# Designing a minibinder for a ParE-like toxin domain

The target is a bacterial ParE-like toxin domain-containing protein.

Target sequence: MIEIEVGYTAEFIRLYHKLTLDLQEEAKQAIALFRNKINHRQLRVHKLHGRYAGKLAFYINYRYRIIFKYLDKHNKTVALLQVGDHDIYKK

Starting binder sequence: MIFQRGKFVVELIPFKDKDGEDMVNVKVYYVKDYASGKVAVRFIAKEEDLEEDLEEMLAFLEQ

In silico complex, binder last:
Amino acid sequence: MIEIEVGYTAEFIRLYHKLTLDLQEEAKQAIALFRNKINHRQLRVHKLHGRYAGKLAFYINYRYRIIFKYLDKHNKTVALLQVGDHDIYKK
Amino acid sequence: MIFQRGKFVVELIPFKDKDGEDMVNVKVYYVKDYASGKVAVRFIAKEEDLEEDLEEMLAFLEQ
Repeated sequence: MIEIEVGYTAEFIRLYHKLTLDLQEEAKQAIALFRNKINHRQLRVHKLHGRYAGKLAFYINYRYRIIFKYLDKHNKTVALLQVGDHDIYKK
Repeated sequence: MIFQRGKFVVELIPFKDKDGEDMVNVKVYYVKDYASGKVAVRFIAKEEDLEEDLEEMLAFLEQ
């Protein structure tokens, strides 16, 4: 099985480094799981709507999530766009 | 494309995403680490945002 290739935007990197060290570790673990599609149900991968149409999200824990998009038509590569709690959905 | 900016070496690898957007994979090295291949940061940017995003990442690395 080929794992999903993950890329990171500058905004994602900035937001990631604002997380506590414990949250950074949780994010790393969730991203590692995300690379295998078998774990996507566990991570609650889902499409976003409205102003986030075309983007998706998954949870790193009960509160924090990562917003991403697929870069290719076969869902083999993604860009991670943002990480944070509910506040990442605010303008 | 590869170029030096201050104490960094920057490698740009352009690609198009599924929607036809011009994108760039960016690898940034400290000059001292370039020969060994140790990447300081790797990120993806839209081509139109590249300079702004690169400056942000280089400033982050200098902190």

All structures and outcomes described here are computed predictions, not experimental measurements.

## The binder's strands and the target's Leu71

What happens when the starting binder takes F15E and D17I, both in its second strand? The result is a large predicted loss. Binder Phe15 and Asp17 originally rest against target Leu71, and Asp17 forms a salt bridge with target Lys69. The mutant cannot be placed reliably on the target. Putting a charge beside a leucine and removing a charge pair could each be costly, but their effects cannot be separated here.

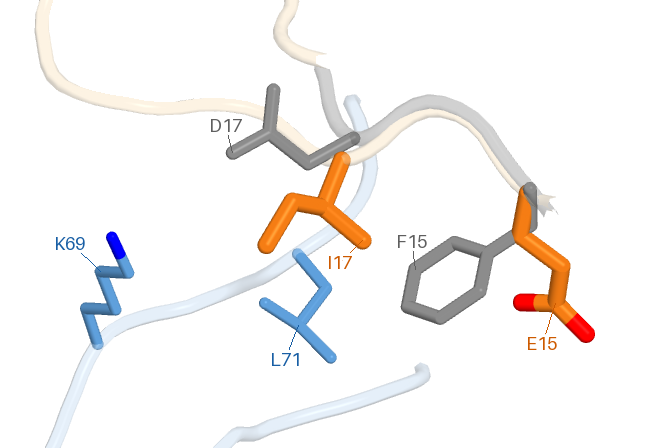
F15E and D17I near target Lys69 and Leu71, with old side chains in gray, new ones in orange and target residues in blue. Each close-up shows one of several predicted models, with close polar atoms joined by dashes; the text follows the consensus of the predictions, so the two can differ.

How does the starting design respond to D17L, F43Y and M57F? It becomes a far poorer predicted binder, with no dependable pose. Beforehand, binder Phe43 only grazes the target around Tyr8 and Ile13, while binder Met57 lies against target Ala10 and Ile13. Both gain bulk, and the charge at binder position 17 is removed again, so any of these substitutions may be responsible.

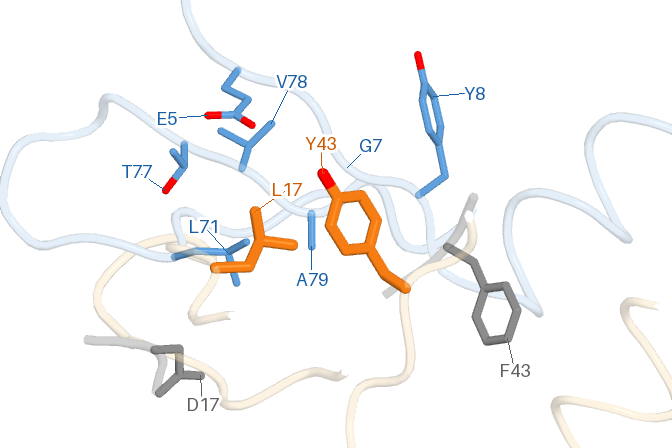
F43Y and D17L, with the mutant laid onto the earlier pose, among target residues including Tyr8, Leu71 and Ala79.

What do N25W, V41I and R42H do in the binder's third and fourth strands? Together they give a predicted gain, and this mutant becomes the working design. Binder Asn25 has no lasting contact, whereas Trp25 spreads over target Glu5, Val6, Gly7 and Thr77. Binder Ile41 settles against target Ile13, which the shorter valine only skims. His42, like the arginine it replaces, hardly reaches target Tyr8 and Ile13.

Glycine leaves room on a strand's surface for a broad, flat ring, so the added packing is a plausible explanation, though no single substitution can claim the credit.

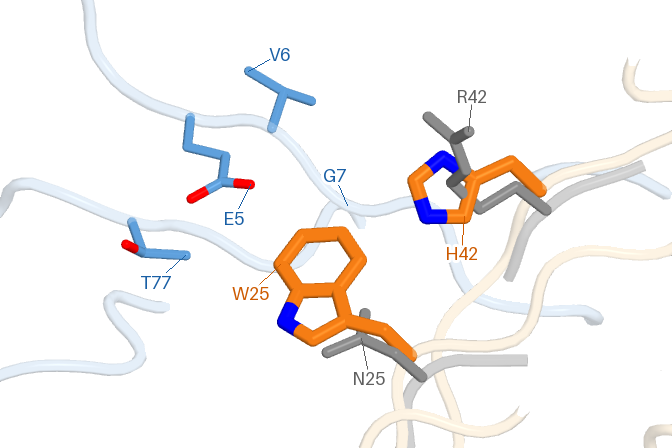
N25W and R42H, shown with target Glu5, Val6, Gly7 and Thr77.

## Acidic residues on the binder

Does E56L, in the binder's second helix, change the picture? It is predicted to diminish binding and is set aside. Binder Glu56 forms a salt bridge with target Arg14, while leucine leans on target Ala10 and Ile13.

The binder's third and fourth strands pick up contacts, but its Asp17 leaves target Leu71, and its Lys18 loses both its packing against target Tyr70 and its backbone hydrogen bond to Leu71. This loosening elsewhere may matter more than the missing salt bridge.

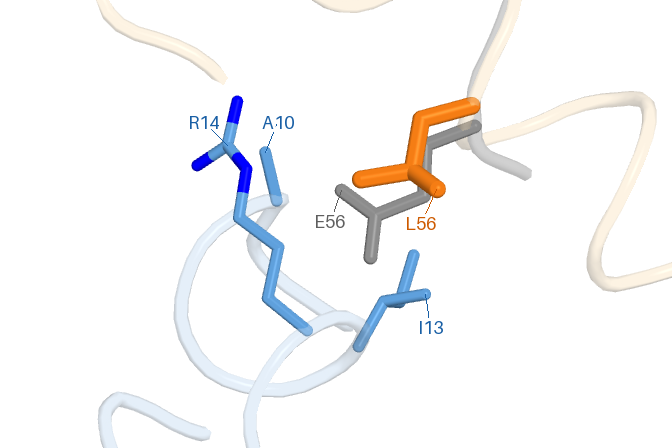
E56L beside target Ala10, Ile13 and Arg14, with the old binder laid onto the new pose.

And what of D17I on its own? A large predicted loss follows, and the binder no longer finds a convincing pose. In the working design, binder Asp17 touches target Leu71, although its earlier salt bridge to target Lys69 is not evident. Isoleucine might seem a natural neighbor for leucine, so that contact does not explain the result. One reasonable inference is that a small acidic group near Lys69 helps position this edge of the binder.

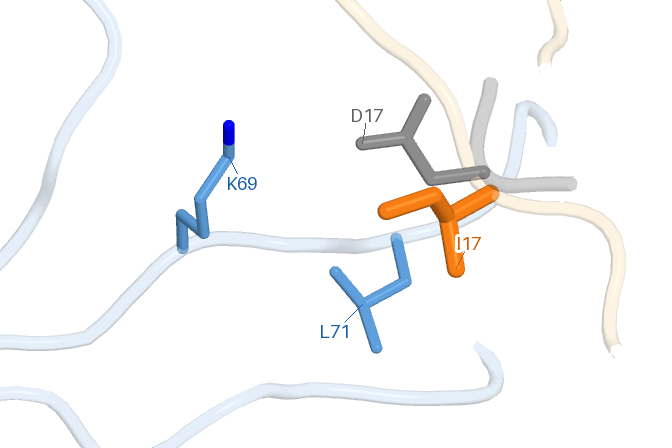
D17I beside target Lys69 and Leu71.

## The target strand around Gly7

How does a set of conservative substitutions, W25F, V28I and I44V, fare? This mutant is a poorer predicted binder than the working design. Binder Phe25 still covers target Glu5, Gly7 and Thr77 but misses Val6. Binder Val44 preserves the isoleucine's contacts with target Gly7 and Ala79 and its backbone hydrogen bond to target Tyr8, while binder position 28 stays out of the interface.

The smaller ring is a plausible cause, but contacts also shift elsewhere, including binder Met57 leaving target Ala10.

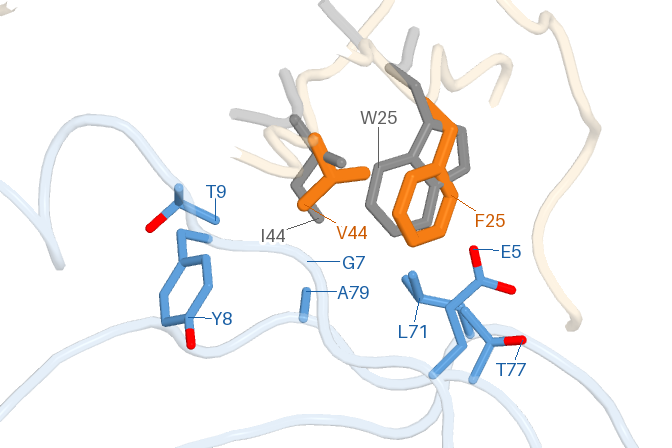
W25F and I44V among target residues including Glu5, Gly7, Tyr8, Thr77 and Ala79.

Suppose binder positions 25 and 44 turn polar, through W25K and I44T: what then? Binding is predicted to diminish sharply. Binder Lys25 makes a salt bridge with target Glu5 but gives up the tryptophan's broad packing. Binder Thr44 retains the backbone hydrogen bond to target Tyr8, yet no longer covers target Gly7 and Ala79. This surface appears to favor nonpolar cover, for which an exposed charge pair is a poor replacement.

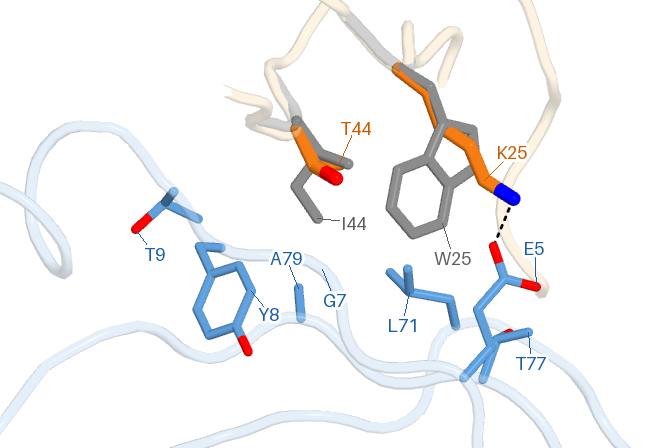
W25K and I44T with target residues including Glu5, Gly7, Tyr8 and Ala79.

## The target helix around Ile13 and His17

What comes of F60R, near the end of the binder's second helix? Predicted binding is essentially unchanged, so the working design keeps Phe60. The phenylalanine lies against target His17, whereas the arginine lies against target Arg14. Trading one contact for another may roughly balance out, which suggests that an aromatic ring is not essential here.

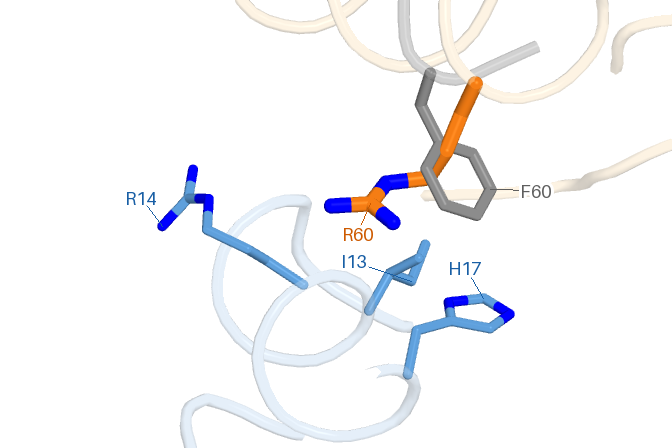
F60R beside target Ile13, Arg14 and His17.

Where does pairing I44V with F60M lead? The pair is predicted to boost binding, and both substitutions join the working design. Binder Met60 keeps the contact with target His17 and also reaches Ile13. Binder Val44 holds on to target Gly7 and the Tyr8 backbone, while exchanging Ala79 for Thr9. Binder Trp25 gains target Leu71 and loses Glu5 and Val6.

A flexible methionine may fit the helix surface more closely than a rigid ring. Still, neither substitution is tested alone, and I44V has now appeared in both a predicted loss and a predicted gain.

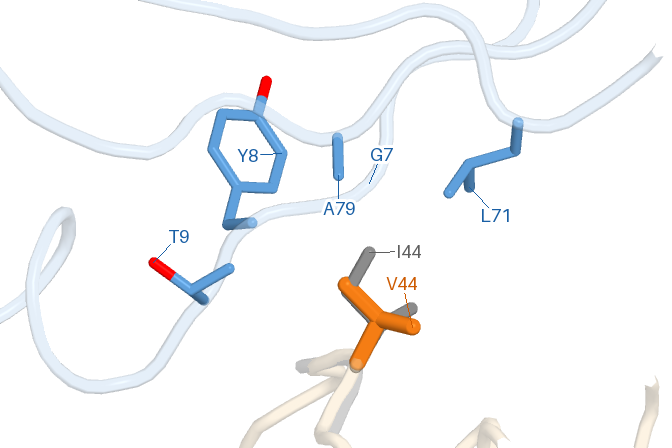
I44V with target Gly7, Tyr8, Thr9, Leu71 and Ala79.

## Binder positions behind the interface

Do I2T and A35G, in the binder's first strand and first helix, make a difference? The prediction stays about level, and neither is carried forward. These positions make no persistent contact with the target before or after, which fits the neutral outcome.

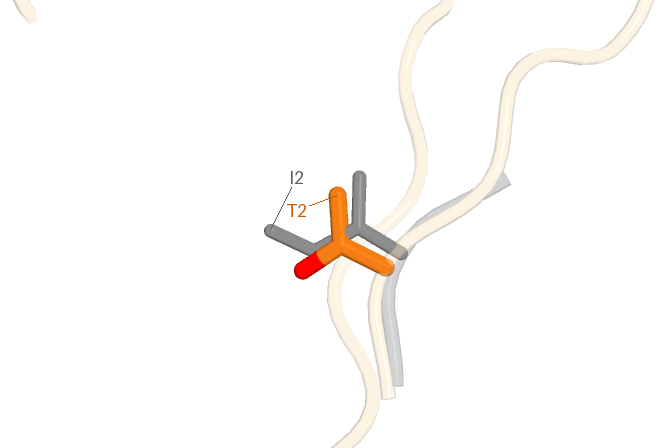
I2T, with no target residue near enough to be drawn.

What about V26S, next to binder Trp25 in the third strand? This mutant is a better predicted binder and takes over as the working design. Neither valine nor serine has a stable contact with the target, so direct contacts do not explain the gain.

Elsewhere, binder Trp25 recovers target Glu5 and Val6 while leaving Thr77, and binder Ile41 reaches target Tyr8. Binder Val44 and Met57 lose target Thr9 and Ala10, respectively. The smaller side chain may let the sheet settle differently, though that is only an inference.

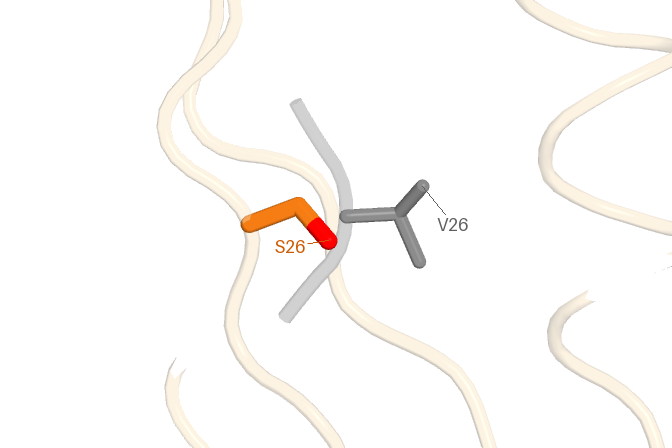
V26S, with no target residue close enough to appear.

## The target's Leu71 loop and Arg14 helix

How does K18Y play out in the loop after the binder's second strand? It brings a predicted loss. Binder Lys18 runs along target Tyr70, Leu71, Asp72 and Lys73, and its backbone forms a hydrogen bond with that of Leu71. Tyrosine bonds to the backbone of target Lys73 instead and loses touch with Leu71, as does binder Asp17. The ring seems to disturb the way the loops meet, illustrating how a side-chain substitution can cost a backbone interaction.

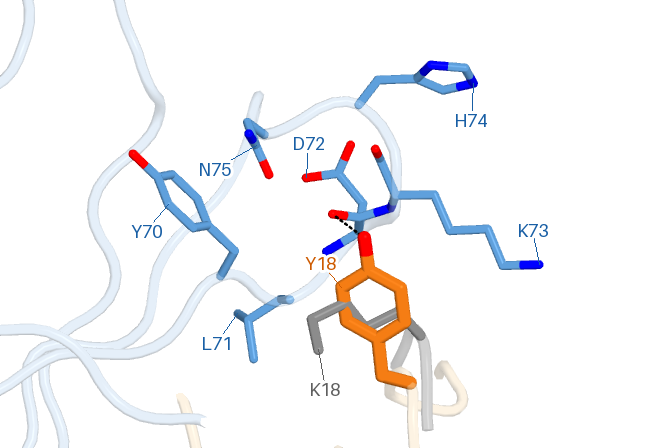
K18Y alongside the target stretch from Tyr70 to Asn75.

What follows when E56Q removes a charge from the binder's helix while keeping a similar shape? There is no appreciable predicted change, and Glu56 stays. The salt bridge to target Arg14 disappears, leaving glutamine in only faint contact with target Ala10 and Arg14. The bridge therefore seems to contribute little, as is common when water can compete for both charges.

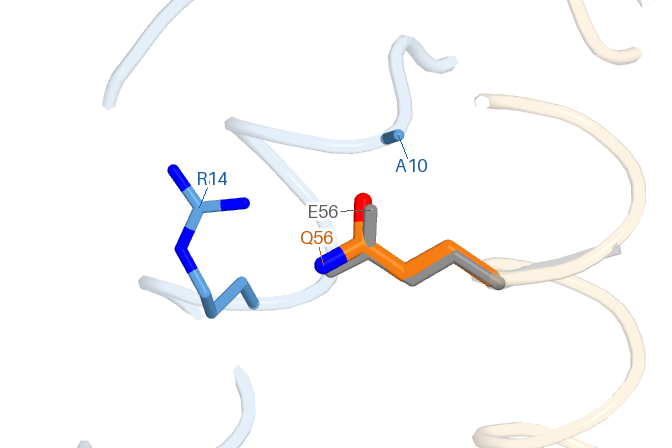
E56Q near target Ala10 and Arg14.

What if both acidic positions become aromatic, with D17F and E56W? The mutant is a much poorer predicted binder, and it adopts a different pose. Binder Phe17 touches target Leu71 but cannot make the salt bridge to Lys69. Binder Trp56 replaces the bridge to target Arg14 with packing against target Tyr8, Phe12, Ile13, Tyr16 and His17.

Extensive contact by one residue need not improve the whole interface. The outcome matches the other mutants lacking Asp17, although the tryptophan may share the blame.

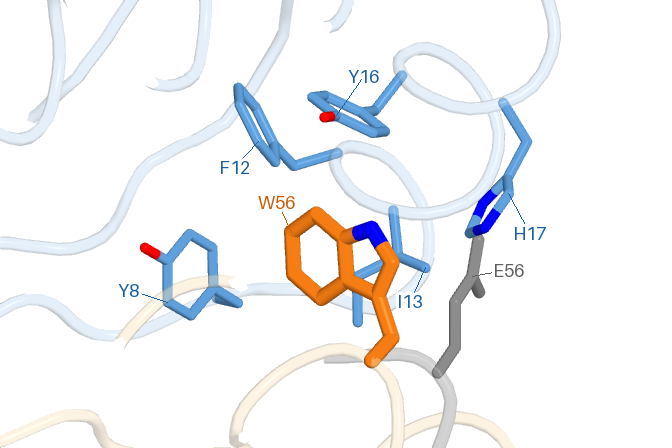
E56W with target Tyr8, Phe12, Ile13, Tyr16 and His17, the old binder laid onto the new pose.

How does E56Y compare, with binder Asp17 left in place? It is about as good a predicted binder as the working design, which stays as it is. Tyrosine trades the salt bridge for packing against target Ala10, Ile13 and Arg14. Meanwhile, binder Ile41 loses target Ile13, and binder Met60 moves from target Arg14 to His17. These exchanges may simply cancel.

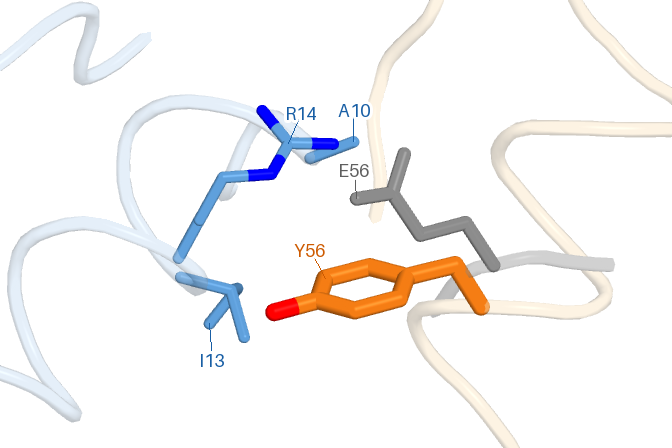
E56Y beside target Ala10, Ile13 and Arg14.

Back in the binder's loop, what does K18F do? The substitution is predicted to diminish binding, so Lys18 remains. Phenylalanine touches target Leu71, Asp72 and Lys73 but loses Tyr70 and the backbone hydrogen bond to Leu71. Farther away, binder Ile41 leaves target Ile13 and binder Glu56 adds packing against target Arg14. Both aromatic replacements of Lys18 forfeit the same backbone bond, which strengthens the case that it matters.

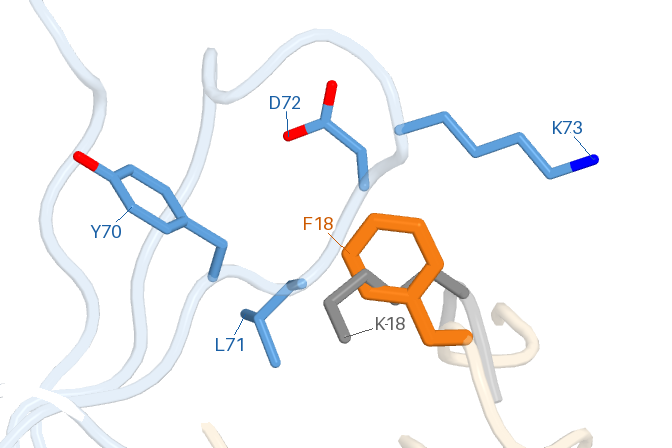
K18F with target Tyr70, Leu71, Asp72 and Lys73.

## The strand pairing at target Tyr8

What is the effect of I41Y and V44D in the binder's fourth strand? They produce a large predicted loss, with no trustworthy placement on the target. In the working design, binder Ile41 sits against target Tyr8 and Ile13, while binder Val44 covers target Gly7 and Ala79 and bonds to the Tyr8 backbone. Aspartate would probably bury a charge on a nonpolar patch, and tyrosine may crowd its neighbors. Either could disrupt the pairing.

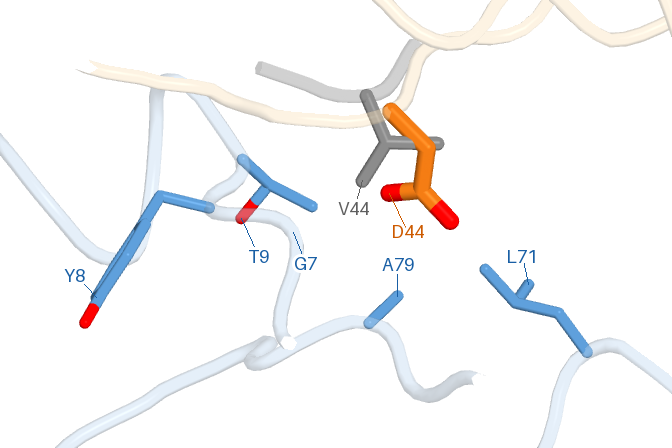
V44D, with the mutant laid onto the earlier pose, near target Gly7, Tyr8, Thr9, Leu71 and Ala79.

## The interface as a whole

The best design overall is the working design reached with V26S, which carries N25W, V26S, V41I, R42H, I44V and F60M. It is a far better predicted binder than the starting design, and its interface is modelled with confidence.

Final binder sequence: MIFQRGKFVVELIPFKDKDGEDMVWSKVYYVKDYASGKVAIHFVAKEEDLEEDLEEMLAMLEQ

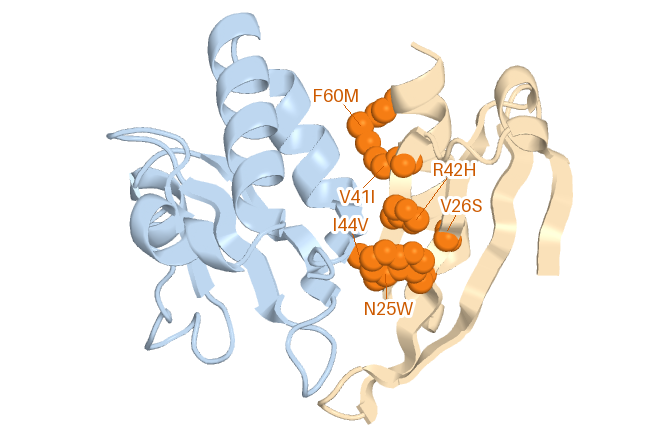
The final complex, with the target in pale blue, the binder in pale orange and side chains that differ from the start as orange spheres.

Along the target's strand, the predictions favor backbone pairing surrounded by nonpolar side chains. Binder His42 and Val44 form backbone hydrogen bonds with target Tyr8. Around them, the preferred arrangement is a broad aromatic such as binder Trp25 over target Glu5 to Gly7, with branched hydrophobic residues at binder positions 41 and 44. Serine is favored over valine at binder position 26, apparently for indirect reasons.

At the target's loop, the predictions favor keeping binder Asp17 near target Lys69, and binder Lys18 with its backbone bond to target Leu71, which binder Phe15 also covers. The target's helix appears more accommodating. Binder Phe43, Asp53, Met57 and Met60 meet the target around Ala10, Ile13 and Arg14, with flexible methionines against Ile13. Binder position 56 accepts glutamate, glutamine or tyrosine about equally.

The choices to avoid, by these predictions, are hydrophobic replacements for binder Asp17, aromatic rings at binder position 18 and leucine at position 56. Polar or charged side chains at binder positions 25 and 44 also look unfavorable, though that evidence comes from combined substitutions.